The target is an ASCH domain-containing protein from Bacteroidales.

Target sequence (possibly a single domain of the protein): MKLPNDTLYLPIKQVYFDQIIAGTKKEELREIKMGITANKYLQRVMDDNGNPVKDTNDTEGYVRDLEHTDPNVSKYWIDDYNNGHFPFKPYPYTKLYLAVGYAKERDTALVEIDGYRFIPEMIRADKYAFWVIAYHIGKVLEVHRK

Starting minibinder sequence: MLSPEDQEELAELFEDLVEEQGMDPVSGIYTADDLEGQAQLRDRFGPAFDELHRRVRAERAARRR

A model of the two together, with the target as the first chain:
């Protein structure tokens, strides 16, 4: 499956798919885990010379694993990064291609992203810190029901 | 035997399945089963899915605690 570079493919459960189409779900939230999942959502910030920007402790330019870090240290990193010291930024996707499941014939939709935020946050409800990206959903452009 | 295009598509969809299921990176064991998604990929891609699934599970299981 080939998608334009400005379009992010996301598998999604039917209930959330239906909410997006109905207009009752305004944001799609994704947890970003260290490693290949981060590469799907985030790119390195580059300086004017084309070199990756580094924070004080970023010798290899990787997204820090907040889930497996002491919560007080995670809070410090989140605060530091929210003050502008985060060496990553989201890819500038303008659309989501949503698919319910993995069958060849399945419900799909193409929706606009009319805003997004990547703010490293500690999510208190599950007692763990992790990176979250939120895509604010704009217009529903196409819908295919199986 | 899968075409190169189909092999790439399988690899991409498998990564999405793993992300959705929350595979434990230490044990290589899924933390939430999506047996329907696994069956759908198996139906589409046949033995190639089974080999990829087995290989990733073995690689993850080989990592020591």
């Amino acid at each position: 499956m080939k998608l334009p570079n400005d379009t992010l493919y996301l598998p999604i459960k039917q209930v959330y798919f239906d909410q997006i189409i109905a207009g009752t779900k305004k944001e799609e939230l994704r947890e970003i885990k260290m490693g290949i999942t981060a590469n799907k959502y985030l790119q390195r910030v580059m300086d004017d010379n084309g070199n990756p920007v580094k924070d004080t402790n970023d010798t290899e330019g990787y997204v820090r694993d907040l889930e497996h870090t002491d919560p007080n240290v995670s809070k410090y990193w989140i605060d530091d990064y929210n003050n502008g010291h985060f060496p990553f930024k989201p890819y500038p996707y303008t659309k989501l291609y949503l698919a319910v499941g993995y069958a060849k014939e399945r419900d799909t939709a193409l929706v606009e992203i009319d805003g997004y935020r990547f703010i490293p946050e500690m999510i208190r409800a599950d007692k763990y810190a992790f990176w979250v990206i939120a895509y604010h959903i704009g217009k529903v452009l196409e819908v295919h029901r199986k | 035997m899968l075409s190169p295009e189909d092999q790439e598509e399988l690899a991409e969809l498998f990564e999405d399945l793993v992300e959705e299921q929350g595979m434990d990176p230490v044990s290589g064991i899924y933390t939430a089963d999506d047996l329907e998604g696994q069956a759908q990929l198996r139906d589409r891609f046949g033995p190639a899915f089974d080999e990829l699934h087995r290989r990733v599970r073995a690689e993850r299981a080989a990592r020591r605690r």

All structures and effects here are computed, with each outcome drawn from a comparison of predicted interfaces rather than from a measurement.

Round 1 makes the mutation R44E, and predicted binding is greatly reduced. In the parent sequence, Arg44 on the binder's second helix hydrogen-bonds to the backbone of target Tyr102 and lies against Ala103 and Lys104, despite the like charge of Arg106 nearby. The variant cannot be placed reliably on the target. Glutamate is shorter and cannot donate a hydrogen bond, which probably outweighs any benefit of reversing the charge. Arg44 stays.

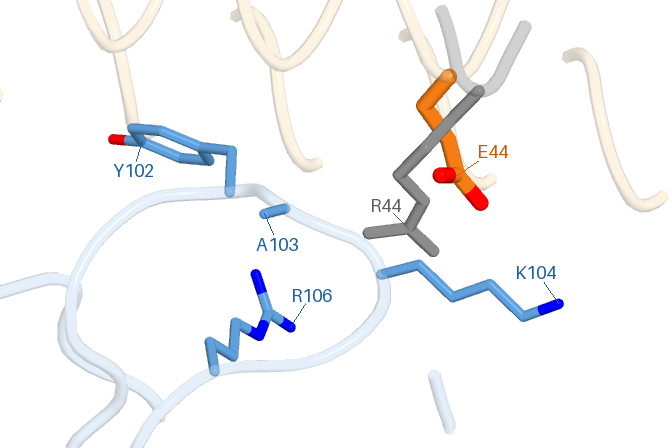
R44E beside target Tyr102, Ala103, Lys104 and Arg106, with the old side chain in gray, the new one in orange and target residues in blue. In every panel, a dashed line is a polar contact in that particular model; some don't hold up in repeat predictions, and the text doesn't count them.

Round 2 tries L17V/L41M, which leaves predicted binding essentially unchanged. The two leucines, on the binder's first and second helices, both touch target Tyr102. Their hydrophobic replacements do too, although the backbone hydrogen bond from position 17 disappears. The binder shifts, so that its Glu9 reaches target Tyr9 and Arg106 while its Glu19 loses a salt bridge to Lys40. Gains and losses may cancel, and the pair is not kept.

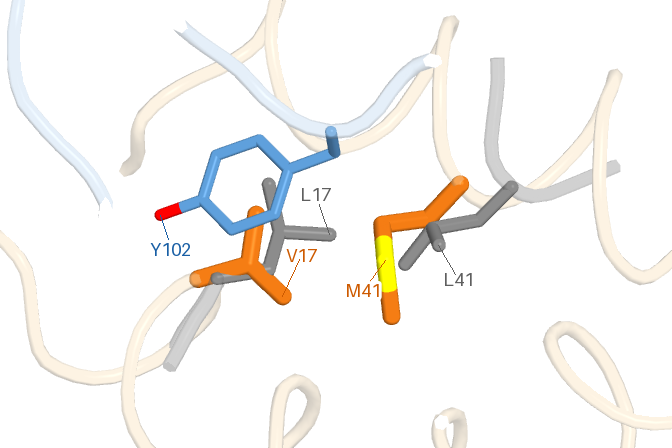
L17V/L41M with target Tyr102.

In round 3, E12P is predicted to bind worse. Binder Glu12 only grazes target Met1, so there is little direct contact to lose, yet the variant has no dependable binding arrangement. Proline lacks a backbone amide hydrogen and probably distorts the first helix, just ahead of the interface residues Leu13 and Asp16. The mutation is dropped.

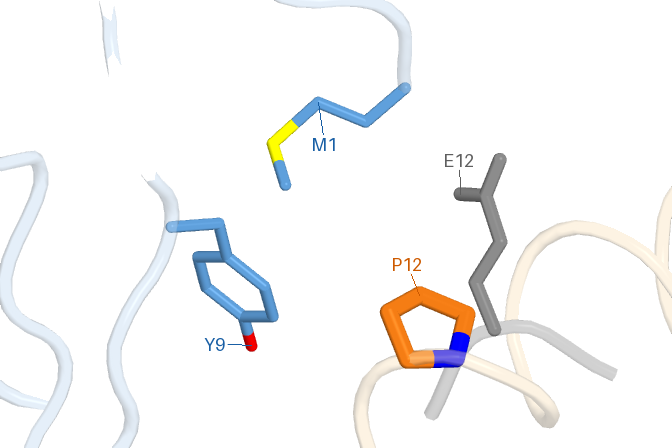
E12P with target Met1 and Tyr9.

Round 4 introduces Q40F, and the predicted effect is negative. Gln40, on the binder's second helix, rests against target Tyr102 and Ala103 and hydrogen-bonds to their backbone. With phenylalanine, the position of the binder becomes uncertain. A rigid ring with no polar groups is probably a poor partner for this exposed loop backbone, and glutamine is retained.

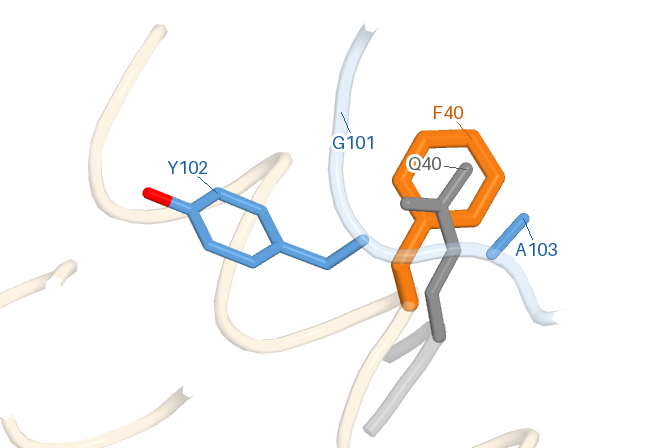
Q40F with target Gly101, Tyr102 and Ala103.

The round 5 variant, E19Y/L41A, is predicted to bind worse. Binder Glu19 touches target Thr37, forms a salt bridge with Lys40 and hydrogen-bonds to Tyr41, while binder Leu41 contacts Tyr102. No trustworthy complex emerges for the variant. Losing the charge at 19 or the hydrophobic bulk at 41 could be responsible, and the round cannot separate them. Neither mutation is kept.

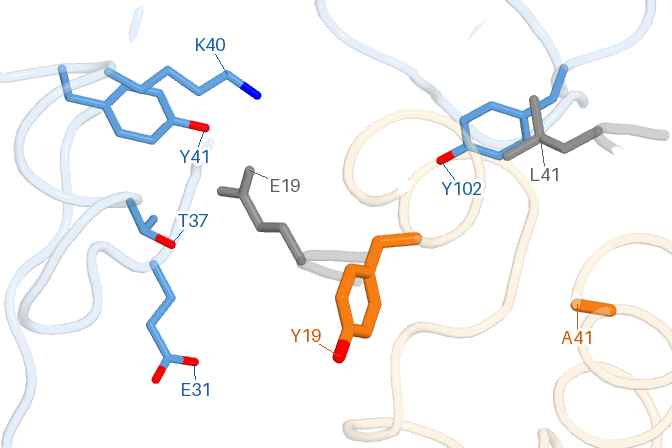
E19Y/L41A laid onto the parent's pose, with target Thr37, Lys40, Tyr41 and Tyr102.

With E5W/E20Y in round 6, predicted binding is about the same. Binder Glu5 merely brushes target Lys2, and tryptophan finds no lasting partner. Glu20, further along the first helix, trades a salt bridge to target Lys13 and a hydrogen bond to Tyr102 for tyrosine contacts with Pro11 and Arg30. The binder moves, and its Asp33 pairs with Lys13, which may offset the lost salt bridge. The parent sequence stands.

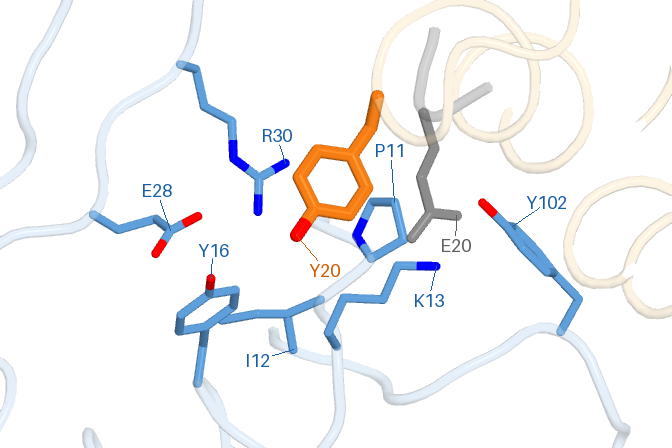
E20Y among target residues including Pro11, Lys13, Arg30 and Tyr102.

Round 7 combines L13R/Q40W, with a strongly negative predicted effect. Binder Leu13 normally sits against target Tyr9 and Tyr102, and Gln40 bonds to the neighboring loop backbone. The variant does not settle into a credible complex. A charge between the two tyrosines and a bulky ring against the loop are both plausible causes, so neither can be singled out. Both are discarded.

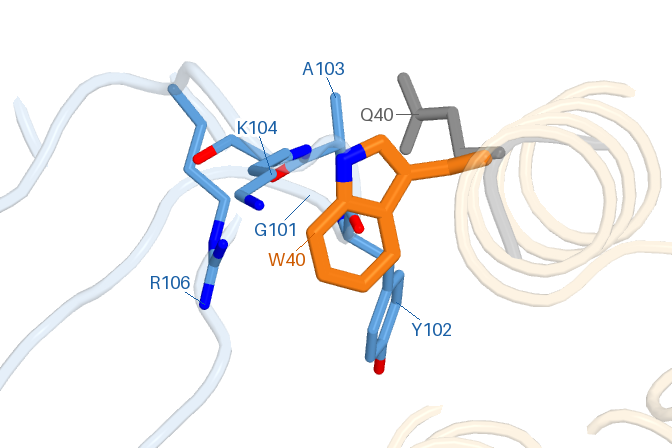
Q40W laid onto the parent's pose, with the target loop from Gly101 to Arg106.

Round 8 tests Q40E, and predicted binding is effectively unchanged. Glutamate has nearly the shape of glutamine and still rests against target Tyr102 and Ala103. It keeps a hydrogen bond to the backbone of Tyr102 but loses the one to Ala103. Together with Q40F, this suggests that binder position 40 suits a slim polar side chain, whether neutral or acidic. Gln40 remains.

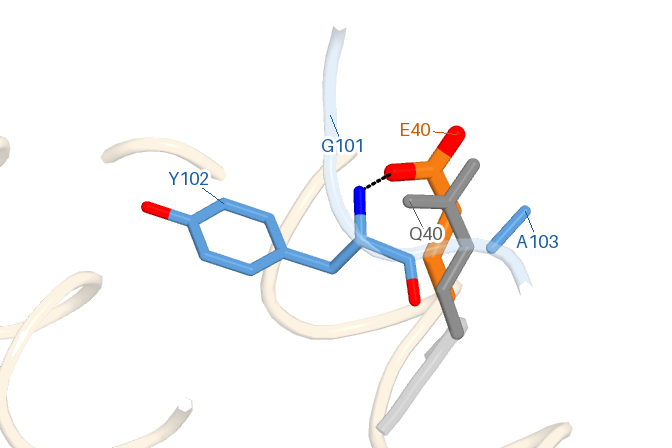
Q40E with target Gly101, Tyr102 and Ala103.

In round 9, D33E/R55A is predicted to bind much better. Neither Asp33 on the binder's second helix nor Arg55 on its third has a steady contact with the target. The longer Glu33 just reaches target Lys13, and Ala55 remains out of contact.

The binder also shifts. Its Glu9 now touches and hydrogen-bonds to target Tyr9 and forms a salt bridge with Arg106, while its Asp16 leaves Tyr9, and both Asp16 and Leu17 lose backbone hydrogen bonds to Tyr102. Similar Glu9 contacts appear in round 2 without a benefit, so the contacts do not fully explain the gain, and neither mutation can be credited alone. This variant becomes the parent sequence.

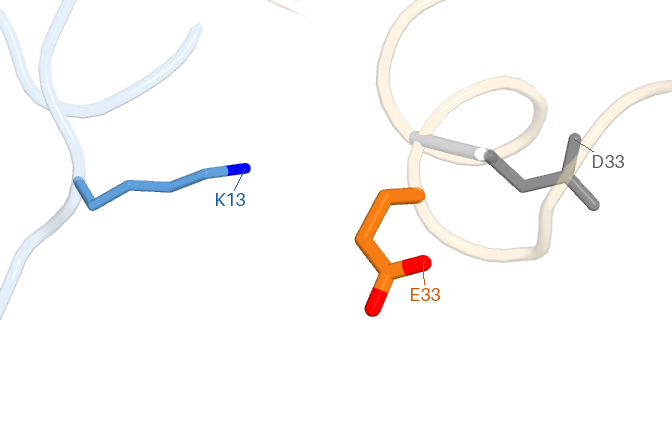
D33E with target Lys13.

Round 10 adds L17R/R44L to the new parent, and predicted binding is sharply reduced. Binder Leu17 lies against target Tyr102, while Arg44 bonds to that residue's backbone and touches Lys104. The variant has no reliable docked position. Like glutamate in round 1, leucine at 44 cannot donate the side-chain hydrogen bond, but the new charge at 17 could also be to blame. The pair is rejected.

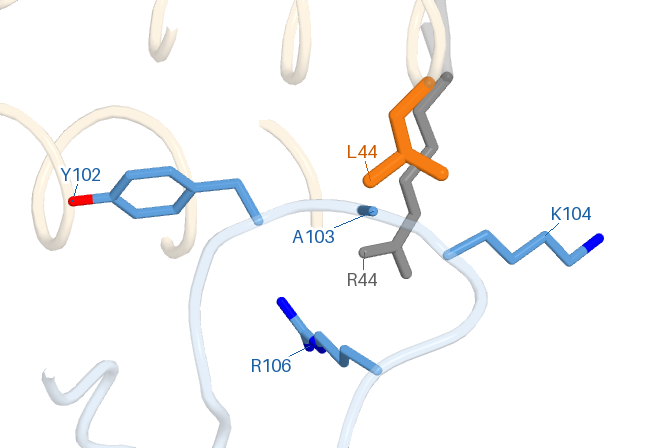
R44L laid onto the parent's pose, with target Tyr102, Ala103, Lys104 and Arg106.

Round 11 makes G37L, and predicted binding is improved. Gly37, on the binder's second helix, hardly reaches target Tyr102, whereas leucine sits against it. Binder Leu17 also regains its backbone hydrogen bond to Tyr102, and Gln40 gains one to the backbone of Ala103. Leucine probably fills a gap beside the tyrosine, and its greater preference for helices may help. G37L joins the parent sequence.

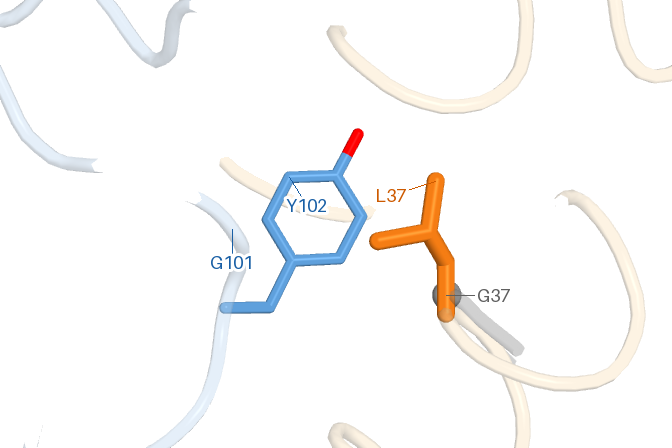
G37L with target Gly101 and Tyr102.

L37S, in round 12, is predicted to bind far worse. Serine still touches target Tyr102, and near the binder's N-terminus, Glu8 replaces Glu5 as the partner of target Lys2. The contacts therefore change little for so large a loss. A small polar side chain presumably covers less of the tyrosine and supports the helix less well. Leu37 is retained.

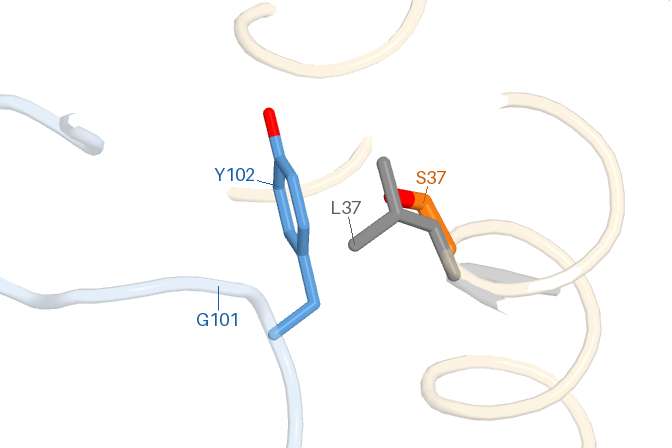
L37S with target Gly101 and Tyr102.

For L13Y in round 13, the predicted effect is negative. Tyrosine keeps the leucine's contacts with target Tyr9 and Tyr102, reaches Met1 and hydrogen-bonds to Arg106. Binder Glu20 also gains a salt bridge to Arg30. However, binder Glu5 leaves Lys2, and Glu9 loses both its contact with Met1 and its hydrogen bond to Tyr9. The larger ring may displace the start of the first helix, costing more than it adds. Leu13 stays.

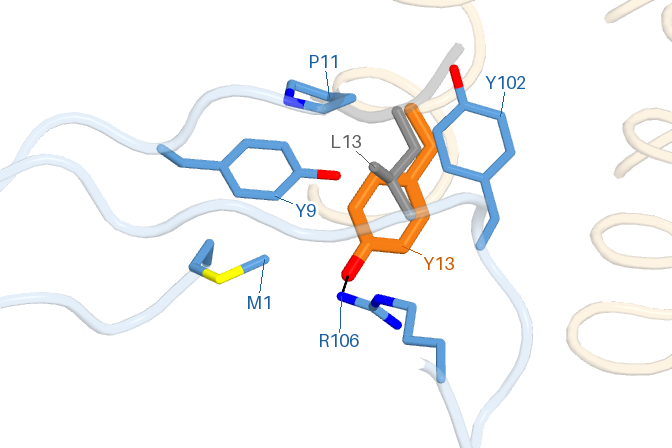
L13Y with target Met1, Tyr9, Pro11, Tyr102 and Arg106.

Round 14 tries D16M, which greatly reduces predicted binding. Asp16, on the binder's first helix, touches target Pro11 and Tyr102 and hydrogen-bonds to the latter. Methionine keeps both contacts and adds Tyr9, but the hydrogen bond is gone. Binder Glu9 comes away from Tyr9 and Glu5 from Lys2. New polar links, from binder Glu19 to Thr37 and from Glu20 to Arg30 and Lys40, evidently do not compensate. The short polar aspartate may set how this helix sits, and it is kept.

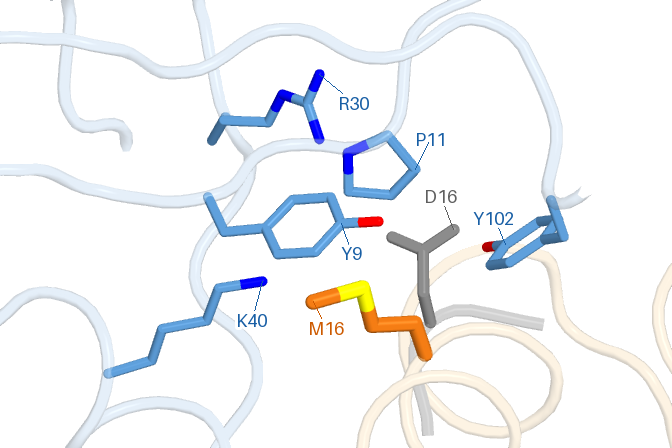
D16M with target Tyr9, Pro11, Arg30, Lys40 and Tyr102.

In round 15, L37F has a large negative predicted effect. Phenylalanine still contacts target Tyr102, as binder Gln21 now does, but the backbone hydrogen bond between binder Leu17 and Tyr102 is lost. The ring may be too large or rigid for the available space. Since glycine, serine and phenylalanine all fare worse than leucine, shape seems to matter as well as hydrophobicity. The parent sequence is unaltered.

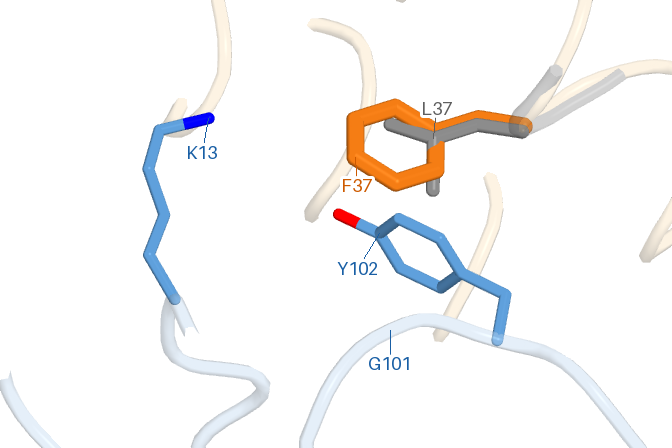
L37F with target Lys13, Gly101 and Tyr102.

Round 16 tests E5W alone, with no appreciable change in predicted binding. Tryptophan lies against target Lys2 as glutamate does, and binder Glu9 loses its contact with Met1. In line with round 6, this position near the start of the first helix appears peripheral and tolerant. The mutation is not carried forward.

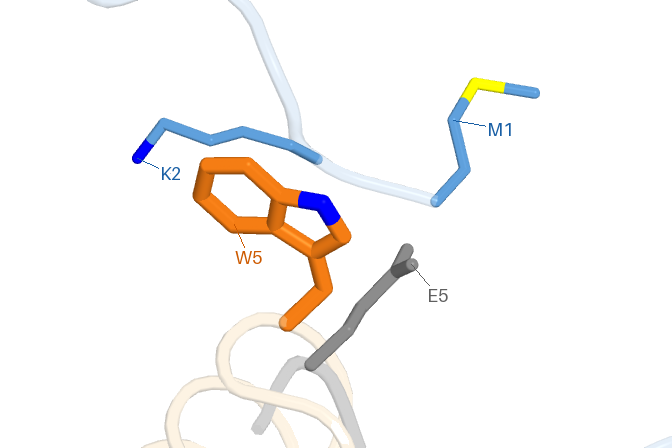
E5W with target Met1 and Lys2.

The round 17 mutation, L13F, is predicted to bind worse. Phenylalanine preserves the contacts with target Tyr9 and Tyr102, but the losses seen with L13Y recur: binder Glu5 leaves Lys2, and Glu9 loses its Met1 contact and its hydrogen bond to Tyr9. This points to the aromatic ring, rather than the tyrosine hydroxyl, as the likely problem. Leucine is retained.

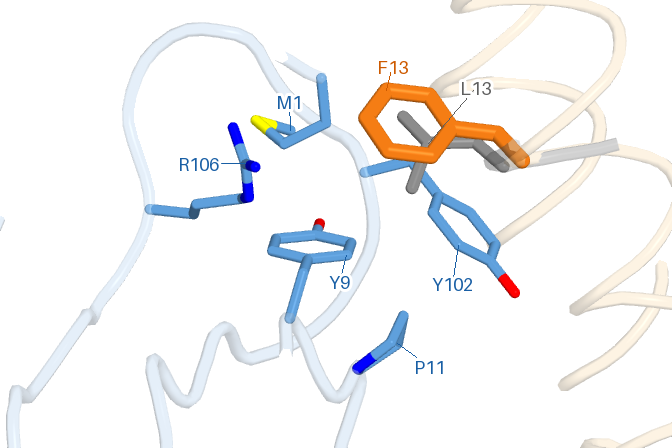
L13F with target Met1, Tyr9, Pro11, Tyr102 and Arg106.

With D16I in round 18, predicted binding is strongly reduced. Isoleucine touches target Tyr9 and Pro11 but loses the aspartate's contact and hydrogen bond with Tyr102. As with methionine, binder Glu9 and Glu5 let go of Tyr9 and Lys2, while Glu20 pairs with Lys40. That two differently shaped hydrophobic residues behave alike suggests that the polar group of Asp16 matters. The mutation is dropped.

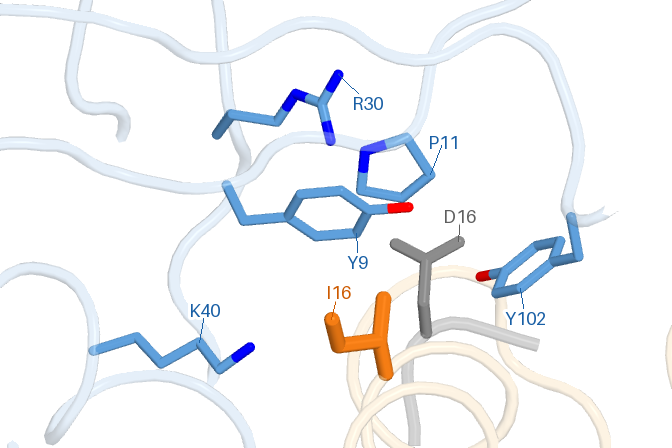
D16I with target Tyr9, Pro11, Arg30, Lys40 and Tyr102.

The best design overall is the one from round 11, which carries D33E/G37L/R55A. It is predicted to bind much better than the starting design, and its interface is modelled with confidence.

Final sequence: MLSPEDQEELAELFEDLVEEQGMDPVSGIYTAEDLELQAQLRDRFGPAFDELHRAVRAERAARRR

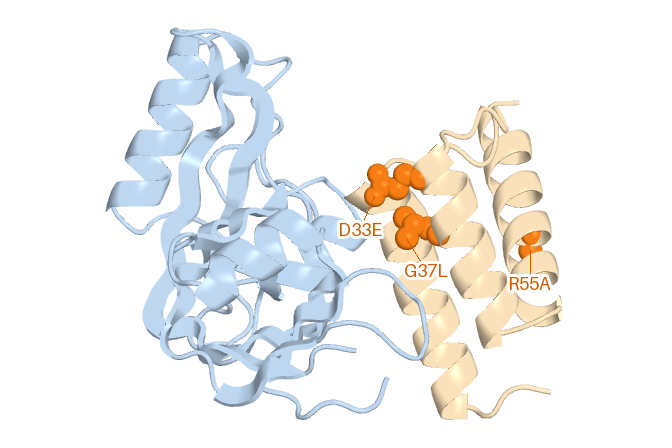
The whole final complex, with the target in pale blue, the binder in pale orange and the side chains that differ from the start as orange spheres.

The predictions favor a binder that surrounds target Tyr102 with medium-sized aliphatic side chains from two helices, here Leu13, Leu17, Leu37 and Leu41. Leucine is the best residue tried at both 13 and 37, while valine at 17 and methionine at 41 are tolerated together.

Around this core, the predictions favor specific polar partners. Binder Asp16 hydrogen-bonds to Tyr102, and Gln40 and Arg44 bond to the backbone of its loop. Position 16 appears to need a short polar residue, 40 a slim polar one such as glutamine or glutamate, and 44 a long hydrogen-bond donor, even with target Arg106 close by. At the rim of the final model, binder Glu9 engages target Tyr9 and Arg106, and Glu33 forms a salt bridge with Lys13, though neither contribution is isolated. Position 5 accepts either glutamate or tryptophan.

The predictions disfavor aromatic rings at binder positions 13, 37 and 40, glycine or serine at 37, hydrophobic replacements for Asp16, glutamate at 44 and proline within the first helix. Arginine at 13 or 17 also looks risky, although each is tested only alongside another mutation.